User: The target is a helix-turn-helix domain protein from an unclassified Clostridium.

Target sequence: MQYGLKIKLKRIEKGYTQKKLAQELSVTVSTIQNYEAEKREPKIETMKKLSKILGISVQDLFFSDEE

Starting nanobody, numbered sequentially along the chain: QVQLQESGGGLVQAGGSLRLSCAASGNINDLFGVGWYRQAPGKERELVASILRSGYTYYADSVKGRFTISRDNAKNTVYLQMNSLKPEDTAVYYCAARPRAGFRMMRSGGSGIAYWGQGTQVTVSS

In silico complex, binder last:
């Protein structure tokens, strides 16, 4: 599964809007949209924050052979 | 489009060291992540270590402190330095890569990992 789709599904599972997630990460809503569309790659610190907020390891979110 | 070729495997005594190399045929900066998997006889394939373009590294608990993954962009190569080897480390080691999105979304058949090497045998004798 592409990491952008994983971010979207985990965000929805946690009950977050894109706006709420953007607030938690101190980024714009457009940036969240671009992460979920894989048009922009998160930096390492943002990957760590995403991992914490979404409850999924950076490795499982960004580098996994699971669907 | 990207081919991965592993090298550096072999037979080594317990306590010894090996360095595996994964050479990419294309530009390694076109890869979002590169990792090493291993599969021992009768076991499922497991992720051992990975390194992302961002510099983020991951290690399985069984290898932390003994293995180090690194990337050399000039040589288009990812290395796995394996120290303090144990018989339990015996396996075929595979290099795997995830391409950056853009180009792969139109041609990918599924998962994020799209490229696999053929594997290199590591055997650690007791």
């Amino acid at each position: 599964m592409q990491y952008g789709l994983k971010i979207k599904l985990k965000r929805i599972e946690k009950g977050y809007t894109q706006k709420k997630l953007a607030q938690e990460l101190s980024v714009t809503v457009s940036t969240i949209q671009n992460y979920e569309a894989e048009k922009r790659e998160p930096k390492i610190e943002t990957m760590k924050k995403l991992s914490k907020i979404l409850g999924i390891s950076v490795q499982d979110l960004f580098f996994s052979d699971e669907e | 489009q990207v081919q991965l070729q592993e090298s550096g495997g072999g037979l080594v005594q317990a306590g010894g060291s090996l360095r595996l190399s994964c050479a990419a045929s294309g530009n390694i900066n076109d890869l979002f992540g590169v990792g090493w998997y291993r599969q021992a006889p009768g076991k499922e394939r497991e992720l051992v270590a990975s390194i992302l373009r961002s510099g983020y590294t991951y290690y399985a608990d069984s290898v932390k402190g003994r293995f180090t993954i690194s990337r050399d962009n000039a040589k288009n190569t990812v290395y796995l330095q394996m120290n303090s080897l144990k018989p339990e480390d015996t396996a075929v080691y595979y290099c795997a890569a995830r391409p950056r999105a853009g180009f792969r979304m139109m041609r990918s058949g599924g998962s994020g990992i799209a490229y696999w090497g053929q594997g290199t045998q590591v055997t650690v004798s007791s």

Reply: All structures and binding outcomes discussed here are computed rather than measured.

User: What does R100->P do in the binder's CDR3?

Reply: R100 forms a salt bridge with the target's E41. With proline, predicted binding is reduced, and the mutant has no reliable docked position. Proline removes the positive charge and restricts the backbone, either of which could matter. The starting design remains the parent.

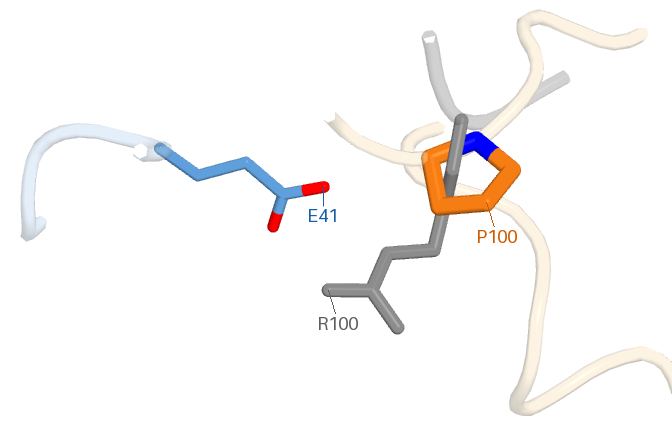
R100->P beside the target's E41, with the old side chain gray, the new one orange and target residues blue, as in all the close-ups. Dashes in these pictures mark polar contacts in a single prediction; a bond that most other predictions lack is treated as absent in the text.

User: What about F32->L in CDR1?

Reply: F32 lies against the target's Y3, E41, M47 and F62. The modelled interface improves, and this mutant becomes the parent. L32 keeps Y3 and E41 but lets go of M47 and F62, while the binder's L52 picks up F62. A smaller hydrophobic side chain may let the surrounding residues settle more comfortably.

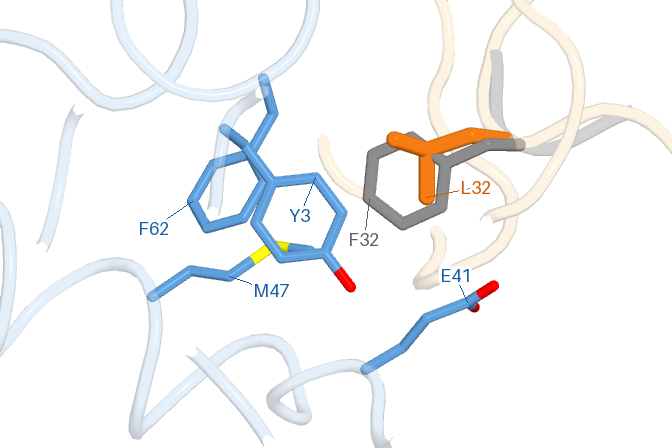
F32->L with the target's Y3, E41, M47 and F62.

User: And L32->Y at the same position?

Reply: L32 touches the target's Y3 and E41. Tyrosine underperforms badly in silico, leaving the binding arrangement uncertain. Since leucine also beats phenylalanine, the space probably suits an aromatic ring poorly, and a hydroxyl adds length and polarity. L32 stays.

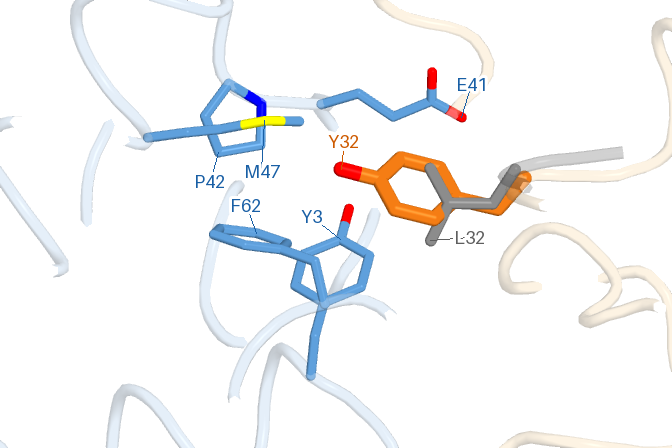
L32->Y with the target's Y3, E41, P42, M47 and F62.

User: How does A101->H in CDR3 fare?

Reply: A101 rests against the target's E38. Predicted binding is reduced, so alanine is kept. H101 maintains that contact and adds a hydrogen bond to E38, so the contacts don't explain the decline. An extra hydrogen bond is no guarantee of a better design.

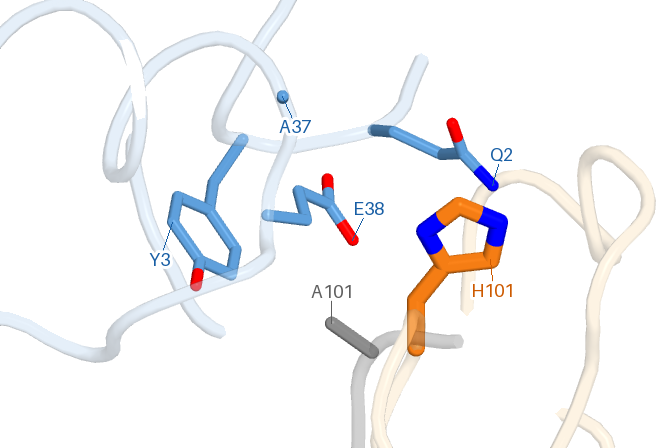
A101->H with the target's Q2, Y3, A37 and E38.

User: What happens with V34->R in CDR1?

Reply: V34 only grazes the target's F63. The edit is expected to hurt severely and is dropped, with no dependable complex emerging. This position usually points into a nanobody's core, where a long, charged side chain could disturb the fold.

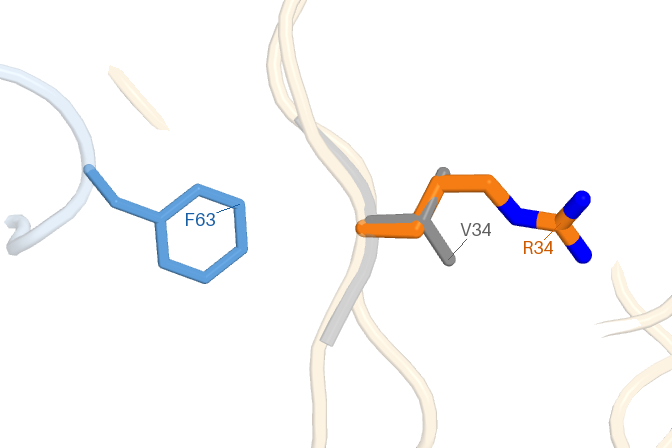
V34->R near the target's F63.

User: And its neighbor, G35->N?

Reply: G35 also makes only glancing contact with the target's F63. The modelled interface deteriorates sharply, and the binder's placement becomes unclear. Glycine may leave room for the F63 ring that asparagine would take up. The parent stands.

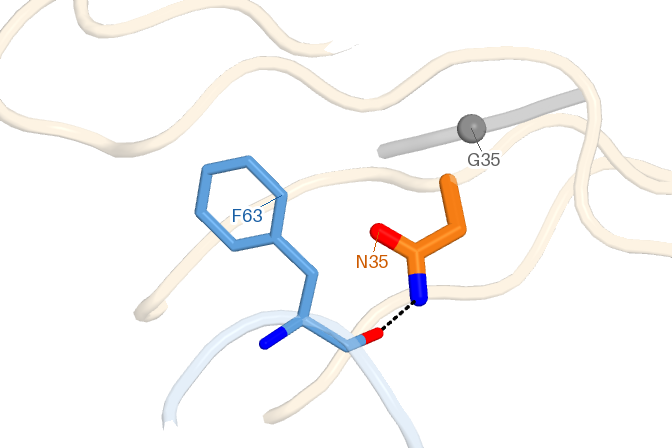
G35->N near the target's F63.

User: What does A114->L do in CDR3?

Reply: A114 has no consistent contact with the target. The mutant outperforms the parent in silico and replaces it. L114 reaches the target's F63, S64 and D65, while the binder's I113 gives up F63. Leucine seems better placed than its neighbor to cover that hydrophobic ring.

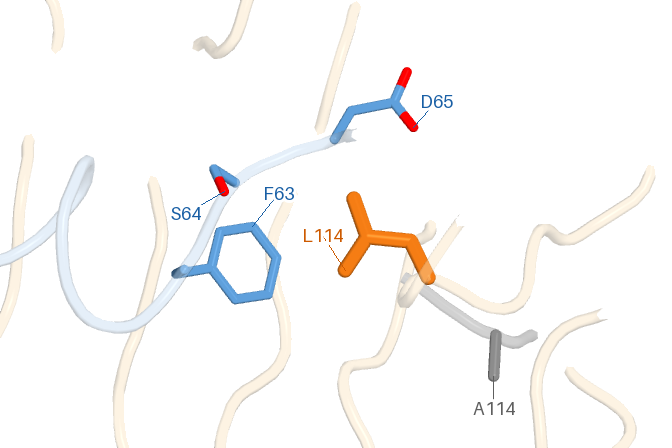
A114->L with the target's F63, S64 and D65.

User: How about V34->T/Y56->F?

Reply: V34 brushes the target's F63, and Y56 in CDR2 lies against the target's I44 and V58. Predicted binding is essentially unchanged, and neither edit is carried forward. T34 still brushes F63, while F56 keeps both contacts and adds the target's K48. Similar shapes probably make both edits tolerable, though opposing effects could be cancelling.

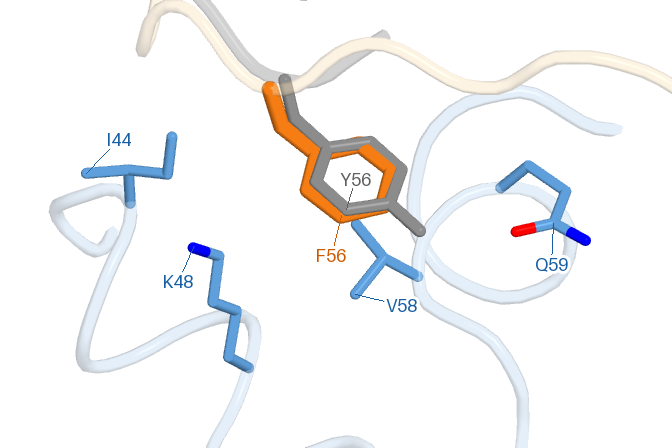
Y56->F with the target's I44, K48, V58 and Q59.

User: What about R100->E?

Reply: R100 leans on the target's E41 as well as pairing with its charge. Predicted binding is greatly reduced, with no trustworthy docking, so arginine stays. Glutamate puts a negative charge near the target's E41 and E38, and likely turns attraction into repulsion. That fits its doing even more harm than uncharged proline.

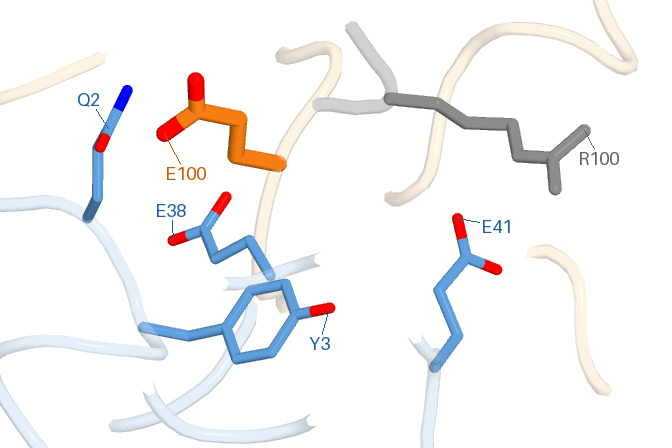
R100->E overlaid on the parent's pose, with the target's Q2, Y3, E38 and E41.

User: How does Y56->D/Y58->W in CDR2 fare?

Reply: Y56 covers the target's I44 and V58, and Y58 meets the target's Q59. The pair underperforms by a wide margin in silico and yields no convincing complex. Aspartate is a poor partner for a hydrophobic patch, and tryptophan may be too bulky, but their effects can't be separated. Both tyrosines remain.

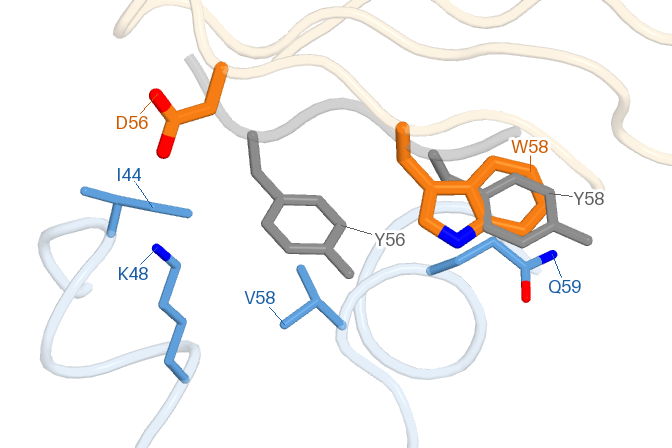
Y56->D/Y58->W with the target's I44, K48, V58 and Q59.

User: What does G33->A do in CDR1?

Reply: G33 sits just within reach of the target's F63. The edit is expected to hurt and isn't kept. A33 presses against F63, but the binder's L52 loses its hold on that ring. Even a methyl group may be enough to nudge F63 out of its preferred seat.

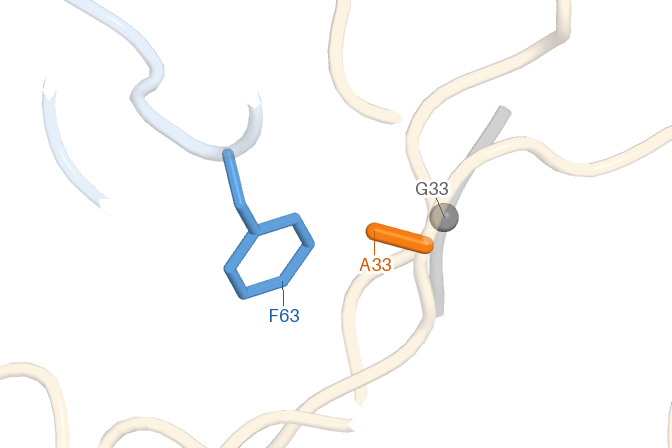
G33->A beside the target's F63.

User: And S50->D in CDR2?

Reply: S50 lies against the target's F63. The modelled interface deteriorates drastically, and no binding position can be trusted. Burying a carboxylate against a phenyl ring would strip away its water without supplying a charged partner, which may explain the loss. Serine stays.

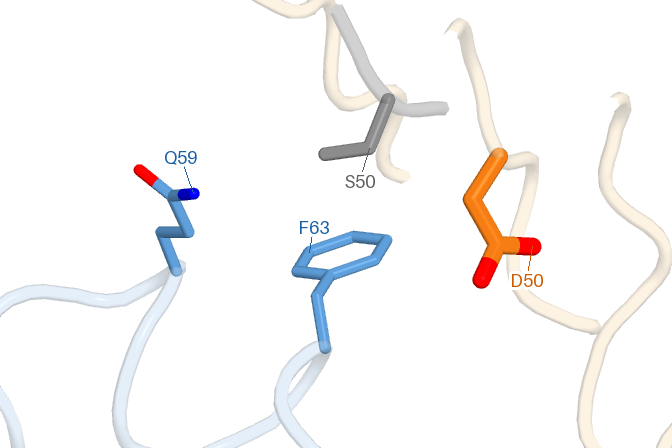
S50->D with the target's Q59 and F63.

User: What happens with G33->S?

Reply: G33 has just its faint contact with the target's F63. With serine, predicted binding is strongly reduced and the docking is unresolved, so glycine is retained. Serine probably crowds the ring as alanine does, while also bringing a polar hydroxyl into a hydrophobic spot.

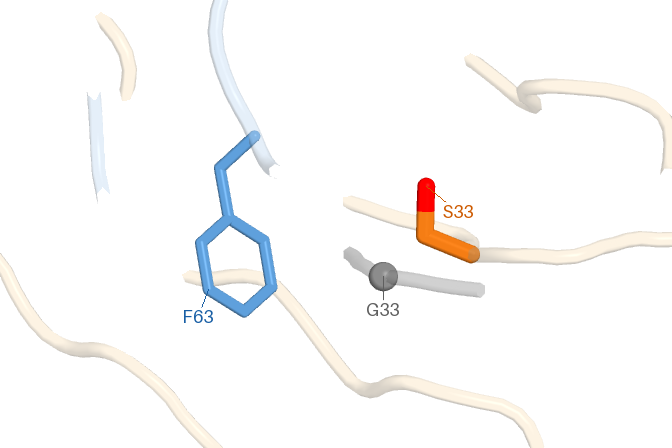
G33->S beside the target's F63.

User: How about G35->P?

Reply: G35 skims the target's F63. This mutant falls far short of the parent in silico, without a credible bound arrangement, and is set aside. Like asparagine, proline may fill space that F63 needs. It also lacks the backbone NH that a beta strand uses for pairing.

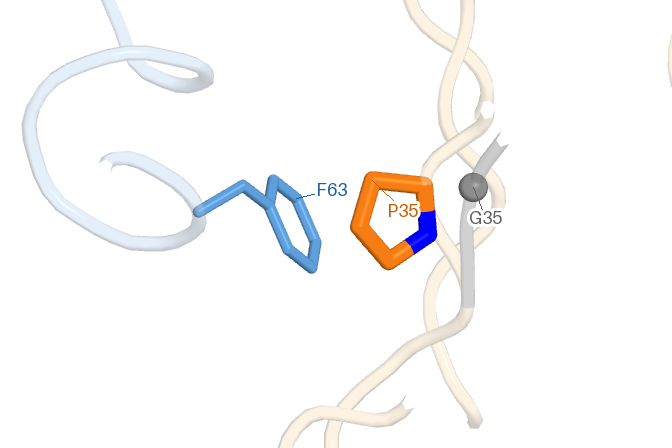
G35->P near the target's F63.

User: And G35->M/I113->K?

Reply: G35 is at the edge of the target's F63, and I113 in CDR3 now only brushes the target's M1, Q2 and S64. The combination is expected to hurt greatly and is discarded, with the complex poorly defined. Methionine is the likelier cause, given the other edits at G35, but lysine's own effect is unknown.

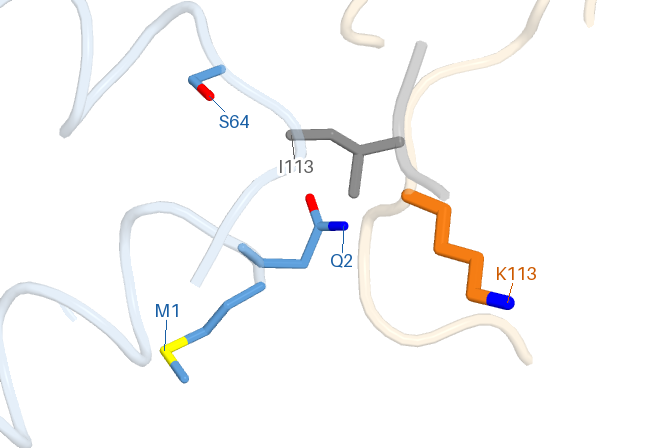
I113->K with the target's M1, Q2 and S64.

User: What does S54->N/I113->R do?

Reply: S54 in CDR2 touches the target's I44 and M47, while I113 has its light contacts with the target's M1, Q2 and S64. Predicted binding is improved, making this the new parent.

N54 keeps I44 and M47 and adds a hydrogen bond to the backbone of the target's P42. R113 lies along the target's E67 and forms salt bridges with it and D65. Elsewhere, the binder's S111 hydrogen-bonds to the target's Q2, the L114 backbone hydrogen-bonds to D65, and L32 takes over the target's F62 from L52. A positive charge plausibly suits the acidic tail, and an amide suits exposed backbone, but neither edit can be credited alone.

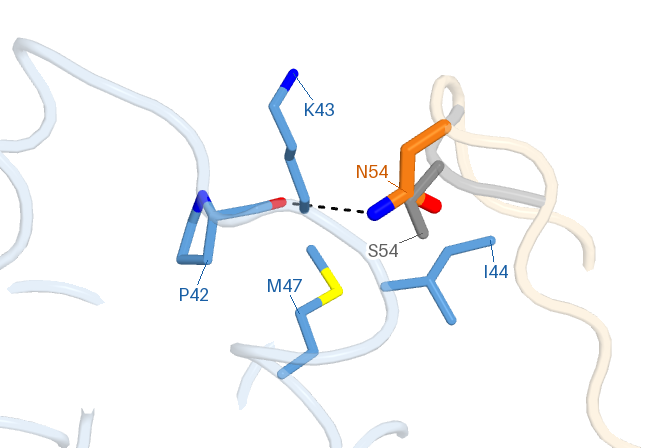
S54->N with the target's P42, K43, I44 and M47.

User: What about G33->F?

Reply: G33 still makes minimal contact with the target's F63. The modelled interface deteriorates markedly, so the parent is kept. F33 meets F63, as do the binder's Y56 and Y58, but the binder's L47 and R98 lose it, and L32 loses the target's F62. The added ring appears to displace F63, consistent with the crowding suggested by alanine and serine.

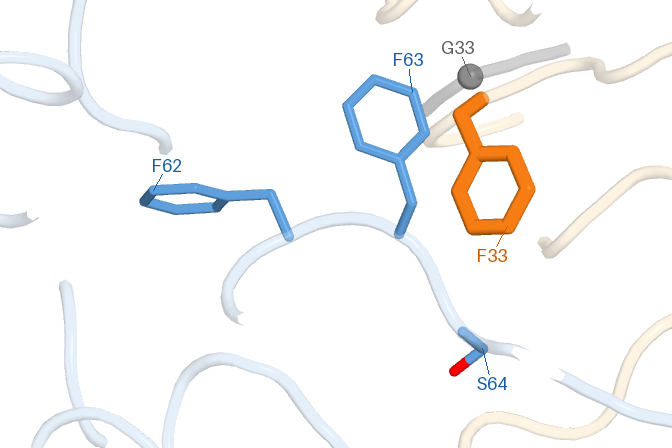
G33->F with the target's F62, F63 and S64.

User: How does L32->I/R100->Y fare?

Reply: L32 touches the target's Y3, E41 and F62, and R100 has its salt bridge to E41. The mutant underperforms heavily in silico and isn't adopted.

Both new residues contact only Y3. The binder's R98 trades its salt bridge with the target's E38 for one with D65 and hydrogen-bonds to the F63 backbone, while the binder's Y37 gains contact with F63. The S111 bond to the target's Q2 and the R113 bridge to D65 disappear. Losing the charge at position 100 fits the earlier results there, though isoleucine's different branching may contribute.

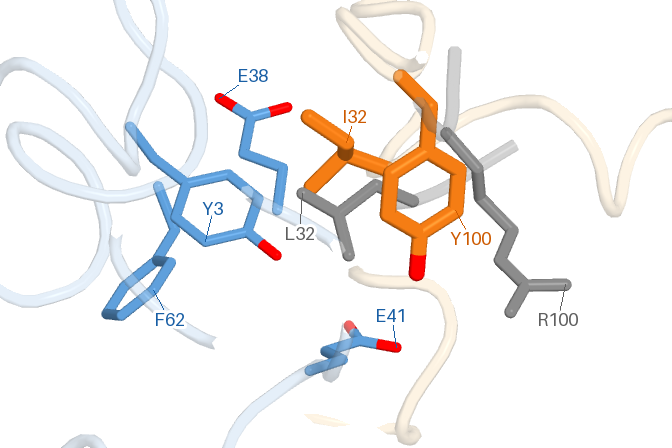
L32->I/R100->Y with the target's Y3, E38, E41 and F62.

User: And V34->I/G55->E?

Reply: V34 grazes the target's F63, and G55 in CDR2 grazes the target's I44. Predicted binding is much reduced, and the parent stays.

I34 remains marginal to F63, while E55 settles against I44. The binder's N54 loses I44 and its bond to the target's P42 backbone, which passes to R53, and L52 loses the target's M47. The binder's Y37 gains contact with F63 and a hydrogen bond to its backbone. Glutamate may distort the CDR2 turn, or isoleucine may strain the core, and the pairing leaves the cause open.

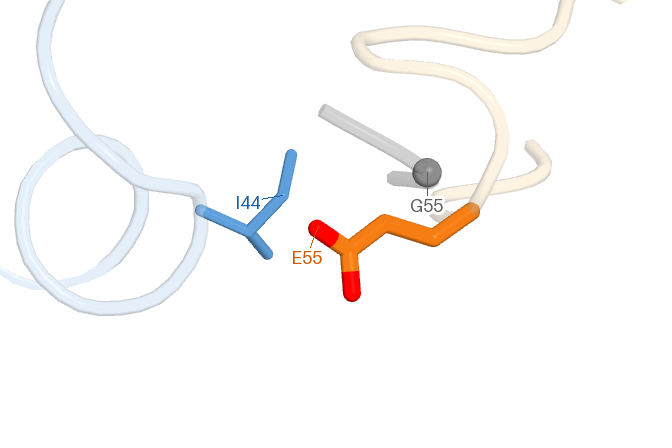
G55->E beside the target's I44.

User: Which design is best overall, and what does this target want from a binder?

Reply: The best carries F32->L/S54->N/I113->R/A114->L. Its predicted binding is greatly improved over the start, and its interface is modelled with confidence.

Final sequence: QVQLQESGGGLVQAGGSLRLSCAASGNINDLLGVGWYRQAPGKERELVASILRNGYTYYADSVKGRFTISRDNAKNTVYLQMNSLKPEDTAVYYCAARPRAGFRMMRSGGSGRLYWGQGTQVTVSS

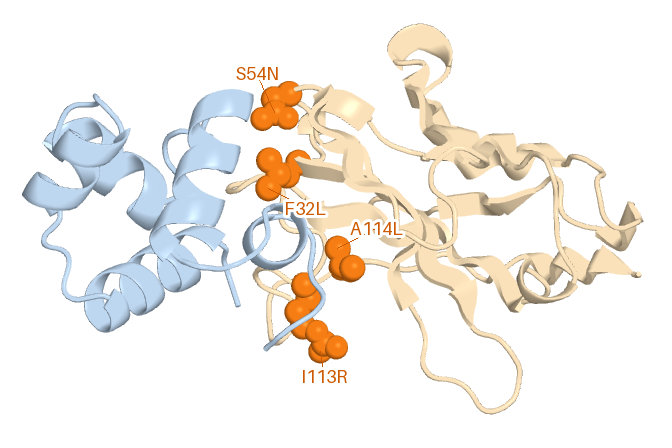
The whole final complex, with the target pale blue, the binder pale orange and the side chains that differ from the start as orange spheres.

The predictions favor a close but uncrowded seat for the target's F63, lined by the binder's L47, S50, L52, R98 and L114. Leucine does better than alanine at 114, while glycine is preferred at 33 and 35, probably to leave room. On the adjoining target surface of Y3, E41 and F62, leucine at binder position 32 beats either aromatic residue tried. The target's I44 and V58 are covered by an aromatic ring at 56, and Q59 by Y58.

Around this center, the predictions favor positive charges facing the target's acidic residues: R53 and R100 at E41, R98 at E38, and R113 at D65 and E67. Of these, only R100 has support from single edits. R113 is favored together with N54, which bonds to the target's P42 backbone.

The edits to avoid, on these predictions, are any added side chain at 33 or 35, arginine at 34, aspartate at 50, histidine at 101 and loss of the arginine at 100. A new contact is a poor bargain when it appears to displace those already holding F63.